# Fitting a two-helix minibinder to a CobE/GbiG domain

The starting design is a 70-residue minibinder that lays two helices against its target, a CobE/GbiG C-terminal domain-containing protein from Nocardiaceae. Every structure and outcome here is a computed prediction, untested by experiment.

Target sequence: MPERVVLGLGMTSSATSGDCLAVFDELSSRDWAVVAVSTLEGKEPQAQPVADALGVPLHVWSAERLSRVNVPHPSDRARAETGTSSVAEAAAILASGGGELIQGKTSSRGVTLAVACVVD

Starting binder: NFEEELRELIREMIRSMIRMVPSLIREFLERNGGELTEEDIEEIIRSVLIGARIWRRELRRFIREQRARQ

This is the structural model for those sequences.
């Protein structure tokens, strides 16, 4: 069976749902079974179309909950200062049940993606 | 059985794609103060087509995995 994963999304205020779809589409060929999309509370309009295209639920988290997650890329202060890369990694980890990040961040069009393995 | 599982997967994917359109329309209306331009409509259509490409890849993966189990 393919690895079950959660897709974490972070995005700037100017990023659209079309940007989110395009960035995910470019990530296209991994043999993962995405079981959920996860993002920051308030980003539902941009993230929901990705969840809809995959046929999976969308999970959202408060900024406080996301800020408490220990992410493996704390050394990139520029990405941490924007909040986008921290949101994607933290959201993926939270919705996966504390799973390991298996995809480094992809940033394009103001959208950041991260992938975490589901913890059984 | 496989045929029943495939039918149900296709139905769920179609429902999910149909839900995507209102979400896109709402997003553009909110950004543009309640109006859709022709350019907005074209962008919505492009986004739907990207979503369909993603769906096709997911469907093909499901079929490959189910065949490998049999």
């Amino acid at each position: 069976m393919p690895e079950r994963v959660v897709l974490g999304l972070g995005m700037t205020s100017s990023a659209t749902s079309g940007d989110c779809l395009a960035v995910f589409d470019e990530l296209s060929s991994r043999d993962w079974a995405v079981v959920a999309v996860s993002t920051l509370e308030g980003k539902e309009p941009q993230a929901q179309p990705v969840a809809d295209a995959l046929g999976v639920p969308l999970h959202v988290w408060s900024a406080e909950r996301l800020s408490r997650v220990n992410v493996p890329h704390p050394s990139d202060r520029a990405r941490a200062e924007t909040g986008t890369s921290s949101v994607a990694e933290a959201a993926a980890i939270l919705a996966s049940g504390g799973g390991e990040l298996i995809q480094g961040k992809t940033s394009s069009r103001g959208v950041t993606l991260a992938v975490a393995c589901v913890v059984d | 059985n496989f045929e029943e599982e495939l039918r149900e997967l296709i139905r769920e994917m179609i429902r999910s794609m149909i839900r995507m359109v209102p979400s896109l329309i709402r997003e553009f209306l909110e950004r543009n103060g309640g109006e859709l331009t022709e350019e907005d409509i074209e962008e919505i259509i492009r986004s739907v087509l990207i979503g369909a490409r993603i769906w096709r890849r997911e469907l093909r993966r499901f079929i490959r995995e189910q065949r490998a189990r049999q």

On binder helix 1, M20 and L24 rest against target P49, R19 pairs with target D52, and E27 and R31 hydrogen-bond to target S17 and A15, respectively. On helix 2, I50 and I54 cover a patch including target L21, F24 and L54, while R53 and R57 form salt bridges with target D25.

Each trial makes one or more swaps in the incumbent, the best binder so far, and is judged against it.

## The middle of the interface

Could G51→A give the binder a tighter hold? No, the predicted hold stays similar, and the starting design remains the incumbent. This helix 2 glycine only grazes target A53. Alanine adds a methyl group that also brushes target L21, but makes no firm contact, while binder L24 loses its packing against target P49.

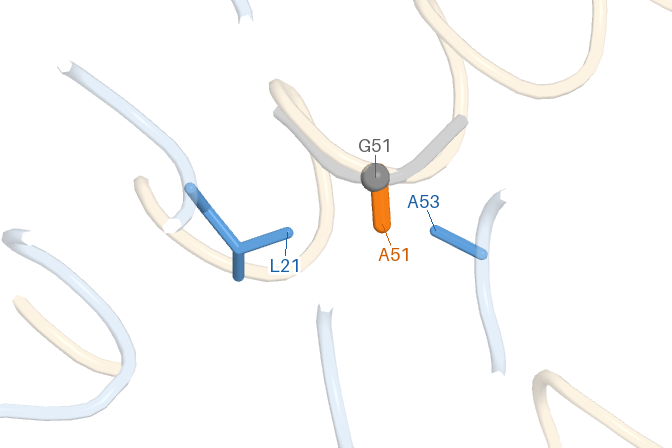
G51→A beside target L21 and A53, with the old side chain gray, the new one orange and target residues blue. Each close-up shows one of several predicted models, with close polar atoms joined by dashes; some don't hold up in repeat predictions, and the text doesn't count them.

Should we expect L24→Q to bind worse than the incumbent? No, it is predicted to bind far better and becomes the incumbent. Like leucine, glutamine lies against target P49, but its amide also hydrogen-bonds to target S17. Nearby, binder S23 gains packing with target P49 and a hydrogen bond to target D52. Better seating of helix 1 may outweigh the contacts that binder R57 and E58 lose on helix 2.

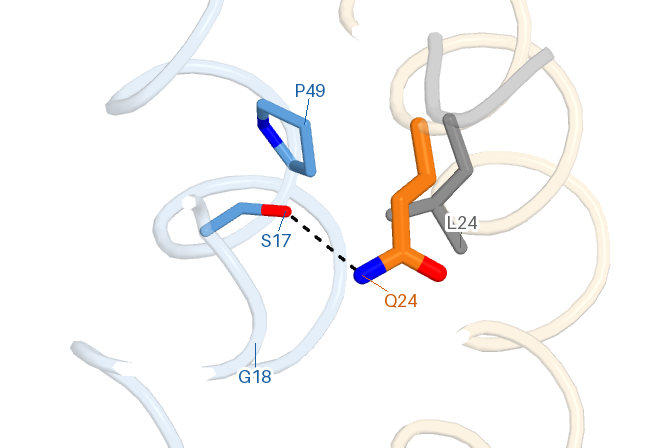
L24→Q with target S17, G18 and P49.

Does a variant with R19→H, M20→N and W55→Y outperform the incumbent? No, its predicted binding is far worse, and it is dropped. Binder R19 had rested on target D52, M20 had covered target P49, D52 and A53, and W55 had hydrogen-bonded to the target's A53 backbone. The variant cannot be placed reliably. Short, polar asparagine may be a poor substitute for methionine's packing, but no swap can be blamed alone.

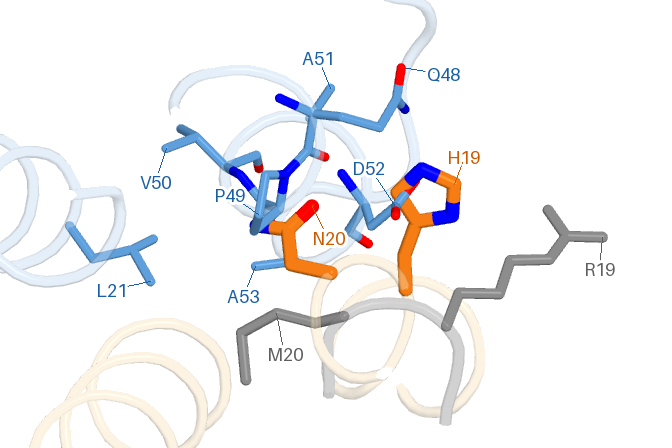
M20→N and R19→H laid onto the incumbent's pose, near target L21, P49, D52 and A53.

Which way do E27→Y, I50→N and R57→Q together shift affinity? Sharply downward, the prediction says, so the incumbent stays. Binder E27 had hydrogen-bonded to both the side chain and backbone of target S17, I50 had covered target L21, A22 and D25, and R57 had only skimmed the surface. No dependable pose emerges, perhaps because a polar anchor and a hydrophobic contact are disturbed at once.

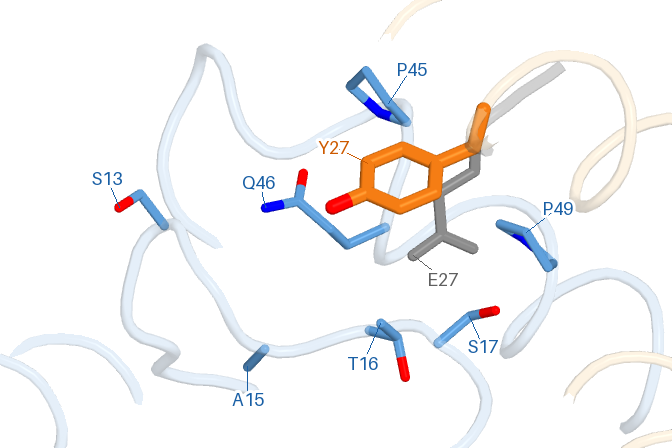
E27→Y laid onto the incumbent's pose, near target T16, S17, P45 and Q46.

## The helix 2 arginines and the contacts at target S17

Should you prioritize R53→K when choosing binders to make? There is no particular reason to: predicted binding is unchanged, and arginine stays. Lysine preserves the salt bridge from helix 2 to target D25, suggesting that either long, positive side chain can serve this aspartate.

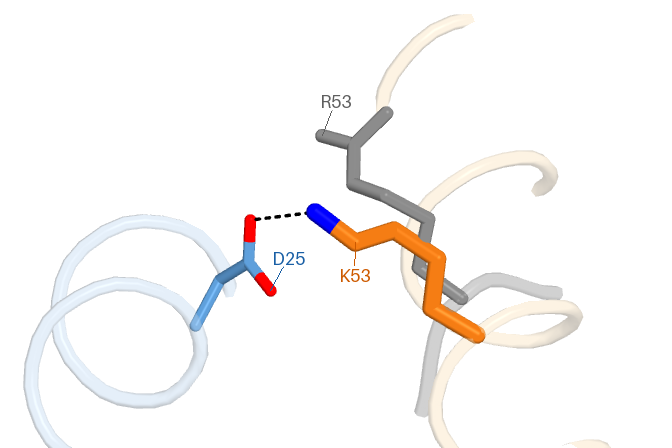
R53→K beside target D25.

Could R61→Q tighten the binder's grip? No, the modelled grip is much the same, and the swap is left behind. Toward the end of helix 2, arginine touches target P2 and hydrogen-bonds to the backbone of target W32. Glutamine makes no lasting contact, so these peripheral interactions appear to contribute little.

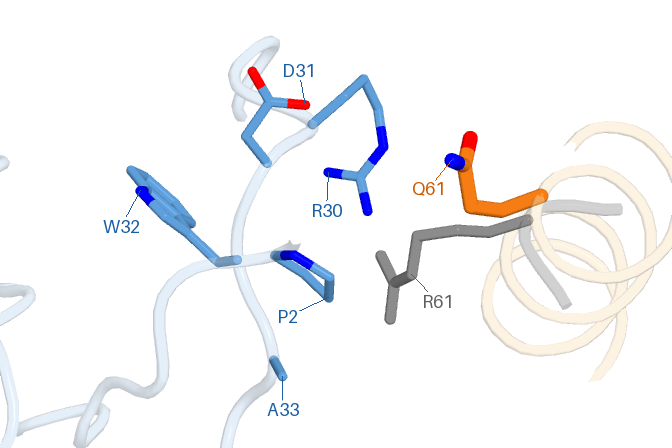
R61→Q near target P2, D31 and W32.

Would combining Q24→I, E27→D and R61→P make binding worse? No, it is predicted to be about the same, and the incumbent stands. Binder I24 trades the hydrogen bond to target S17 for packing against target L21, while still touching target P49. Binder D27 reaches less of the surface than glutamate but keeps the bonds to target S17. Binder P61 loses contact, and although proline usually disrupts helices, it may be tolerated this far out. Gains and losses could also be cancelling.

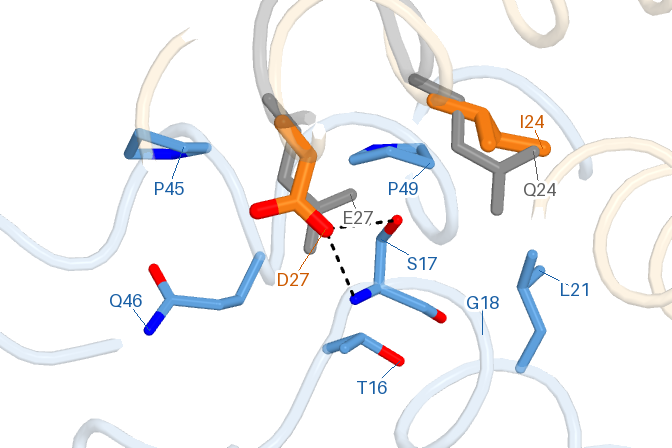
E27→D and Q24→I with target S17, L21, P45 and P49.

Does Q24→K outperform the incumbent? No, it underperforms in the prediction and is set aside. Lysine retains the hydrogen bond to target S17 and the packing against target P49, so its own contacts do not explain the drop. However, binder M20 comes away from target P49 and D52, suggesting that a charge here unsettles neighboring packing.

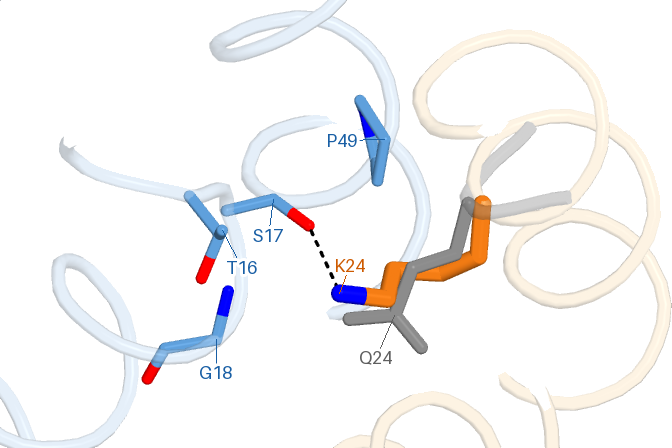
Q24→K with target T16, S17, G18 and P49.

In which direction does R57→Q move affinity? Neither: computed affinity is about level, and arginine stays. In this incumbent, binder R57 only brushes target S28 and R30, and glutamine just brushes S28. The earlier loss with this swap therefore probably involved E27→Y, I50→N or the combination.

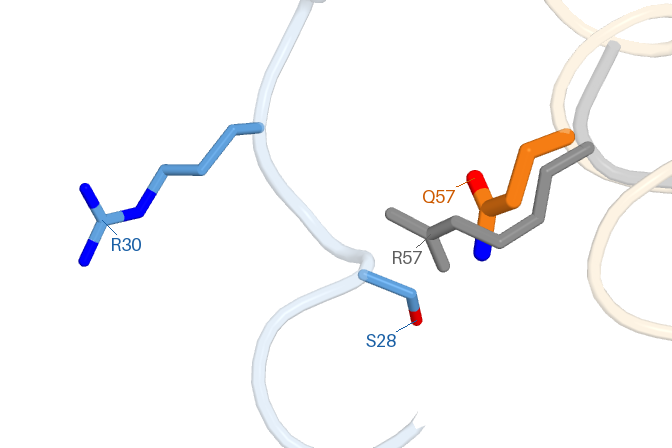
R57→Q near target S28 and R30.

## The flanks of both helices

Does a binder with R31→H, S47→M and R57→D deserve priority? No, pass it over, because predicted binding falls steeply. The original residues make only glancing contacts: R31 with target S14 and T16, S47 with target G18 and L21, and R57 with target S28 and R30. The variant has no trustworthy pose. Methionine might crowd the interface, or aspartate might be repelled by target D25, but the contacts cannot settle it.

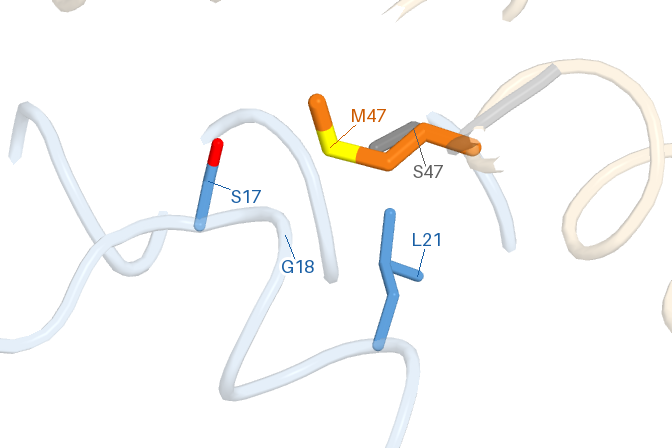
S47→M near target S17, G18 and L21.

Could S23→L strengthen the hold? No, the predicted hold is looser, so serine stays on helix 1. Serine touches target P49 and hydrogen-bonds to target D52. Leucine lies against target Q48 and P49 but cannot make that bond, and binder M20 and Q24 each lose some packing. A small polar group seems to fit better here, even though the variant's R19 gains a salt bridge to target D52.

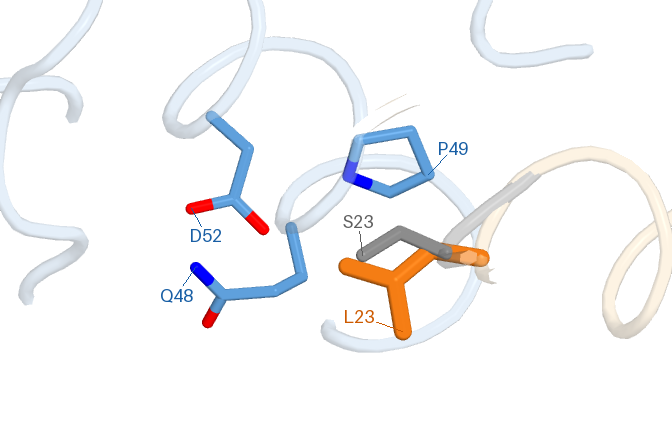
S23→L with target Q48, P49 and D52.

Should F28→I bind worse than the incumbent? No, it is expected to bind about as well, and the incumbent is kept. The phenylalanine on helix 1 leans on target T16, whereas isoleucine finds no stable partner. Binder R31 now packs against that threonine, which may compensate.

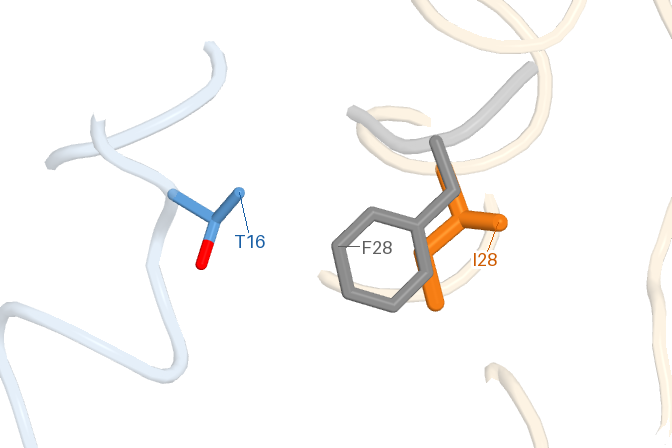
F28→I beside target T16.

Do R31→Y, I54→L and R57→E together beat the incumbent? No, the variant falls far short in predicted binding and is discarded. Binder I54 had nestled against target F24 and L54, while both arginines touched only lightly. With no reliable new pose, the cause is uncertain. Leucine's different branching might spoil the fit, and glutamate brings negative charge toward an acidic stretch of the target, but the tyrosine could also be responsible.

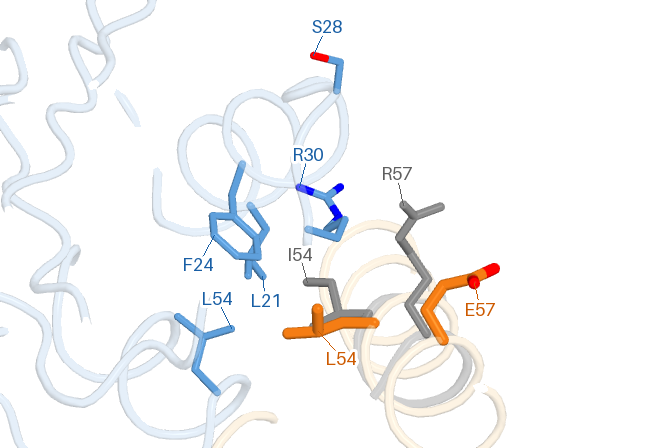
I54→L and R57→E laid onto the incumbent's pose, near target F24, S28, R30 and L54.

## Around target L21, P49 and the S13 loop

Which way do R19→A, M20→F and Q24→L together shift affinity? Upward: predicted affinity rises, and this variant becomes the incumbent. Binder A19 still touches target D52. Binder F20 keeps methionine's contacts with target P49, D52 and A53 and extends to target L21, while binder L24 stays on target P49 without the bond to S17. On helix 2, R57 gains a salt bridge to target D25 and a hydrogen bond to target S28. Broader hydrophobic packing is a plausible cause, though the trial isolates no single swap.

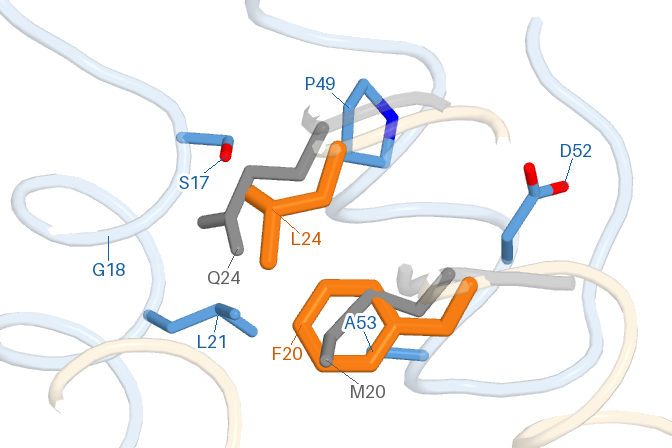
M20→F and Q24→L with target S17, L21, P49, D52 and A53.

Should you favor a binder carrying V21→L, E43→Q and S47→T? Not particularly: predicted binding is unchanged, and none of these swaps is kept. Binder position 21 has no consistent target contact either way. Replacing binder E43 removes a likely repulsion from target D19, but also a hydrogen bond to target T16. Binder T47 firms up a faint contact with target G18, while binder R31 and I50 each give up some contact. These effects may offset one another.

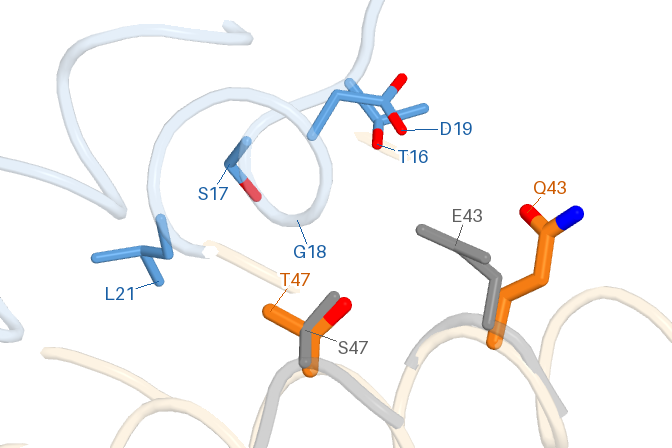
S47→T and E43→Q near target T16, G18, D19 and L21.

Could R31→A give a firmer hold? No, the modelled hold is far looser, and arginine stays. In this incumbent, binder R31 hydrogen-bonds to the backbone of target S13 and A15. Alanine's side chain can neither reach that loop nor donate such bonds. The pose shifts and binder I50 loses contact with target D25, suggesting that the arginine helps position the whole binder.

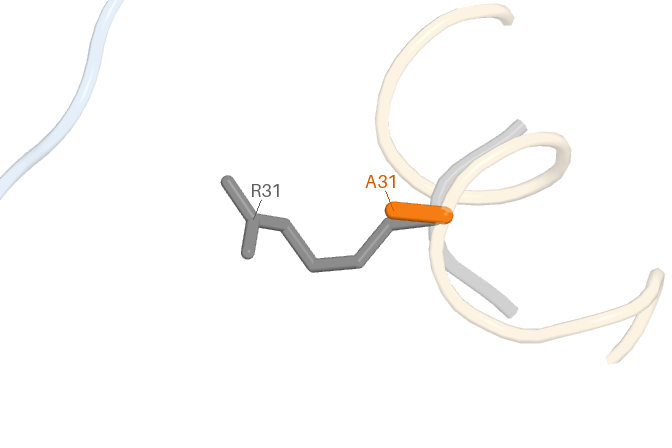
R31→A, with the old binder laid onto the new pose.

Would L24→A bind worse than the incumbent? Yes, far worse by prediction, so leucine is retained. Leucine sits against target P49, while the alanine variant has no convincing placement. A methyl group is probably too short to fill the space that leucine, isoleucine and glutamine can occupy.

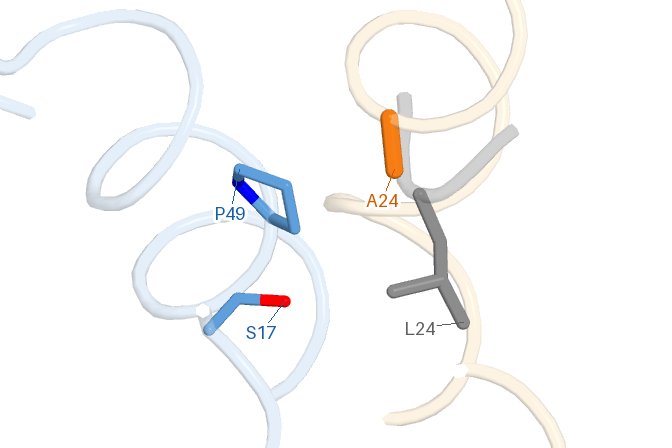
L24→A laid onto the incumbent's pose, near target S17 and P49.

Does F20→Y outperform the incumbent? No, it is predicted to underperform by a wide margin and is not adopted. Both rings contact target L21, P49, D52 and A53, and the loss of binder I50's packing against target D25 hardly explains so large a drop. One possibility is that tyrosine's hydroxyl is buried without a hydrogen-bonding partner.

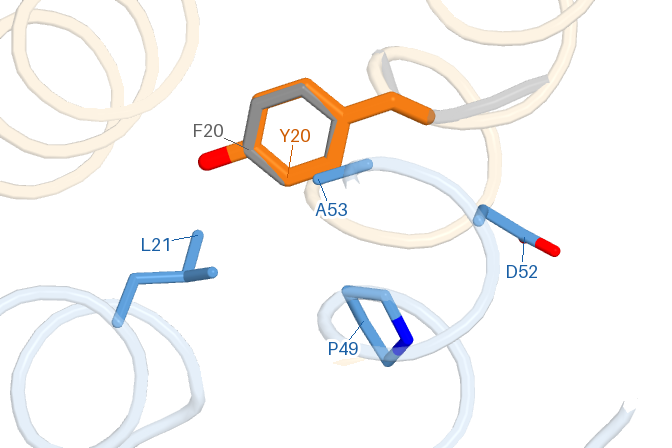
F20→Y with target L21, P49, D52 and A53.

## The interface as a whole

The best design overall comes from the R19→A, M20→F and Q24→L trial: NFEEELRELIREMIRSMIAFVPSLIREFLERNGGELTEEDIEEIIRSVLIGARIWRRELRRFIREQRARQ

Because position 24 returns to leucine, this binder differs from the start only by R19→A and M20→F. Together, those swaps give far better predicted binding than the starting design, with a confidently modelled interface.

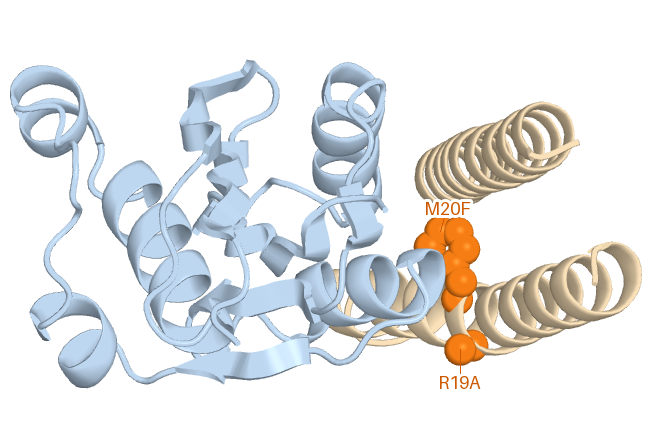
The final complex, with the target pale blue, the binder pale orange and the side chains changed by R19→A and M20→F as orange spheres.

The predictions favor a helix 1 that covers target L21, P49 and A53 with hydrophobic bulk: phenylalanine at binder position 20, alongside alanine at 19 and leucine at 24. Glutamine also serves well at 24 when R19 and M20 are present. Around this patch they favor hydrogen bonds, from a small serine at 23 to target D52, an acidic residue at 27 to target S17, and arginine at 31 to the target's loop backbone.

On helix 2, the favored design keeps I50 and I54 against target L21 and F24, and W55 bonded to the target's A53 backbone, though none was swapped alone. Arginine or lysine at binder position 53 suits target D25, and positions 28, 57 and 61 each tolerate the single swap tried.

The predictions argue against tyrosine at binder position 20, leucine at 23, alanine or lysine at 24, and alanine at 31. Acidic residues at 57 also merit caution, although that evidence comes only from combined swaps.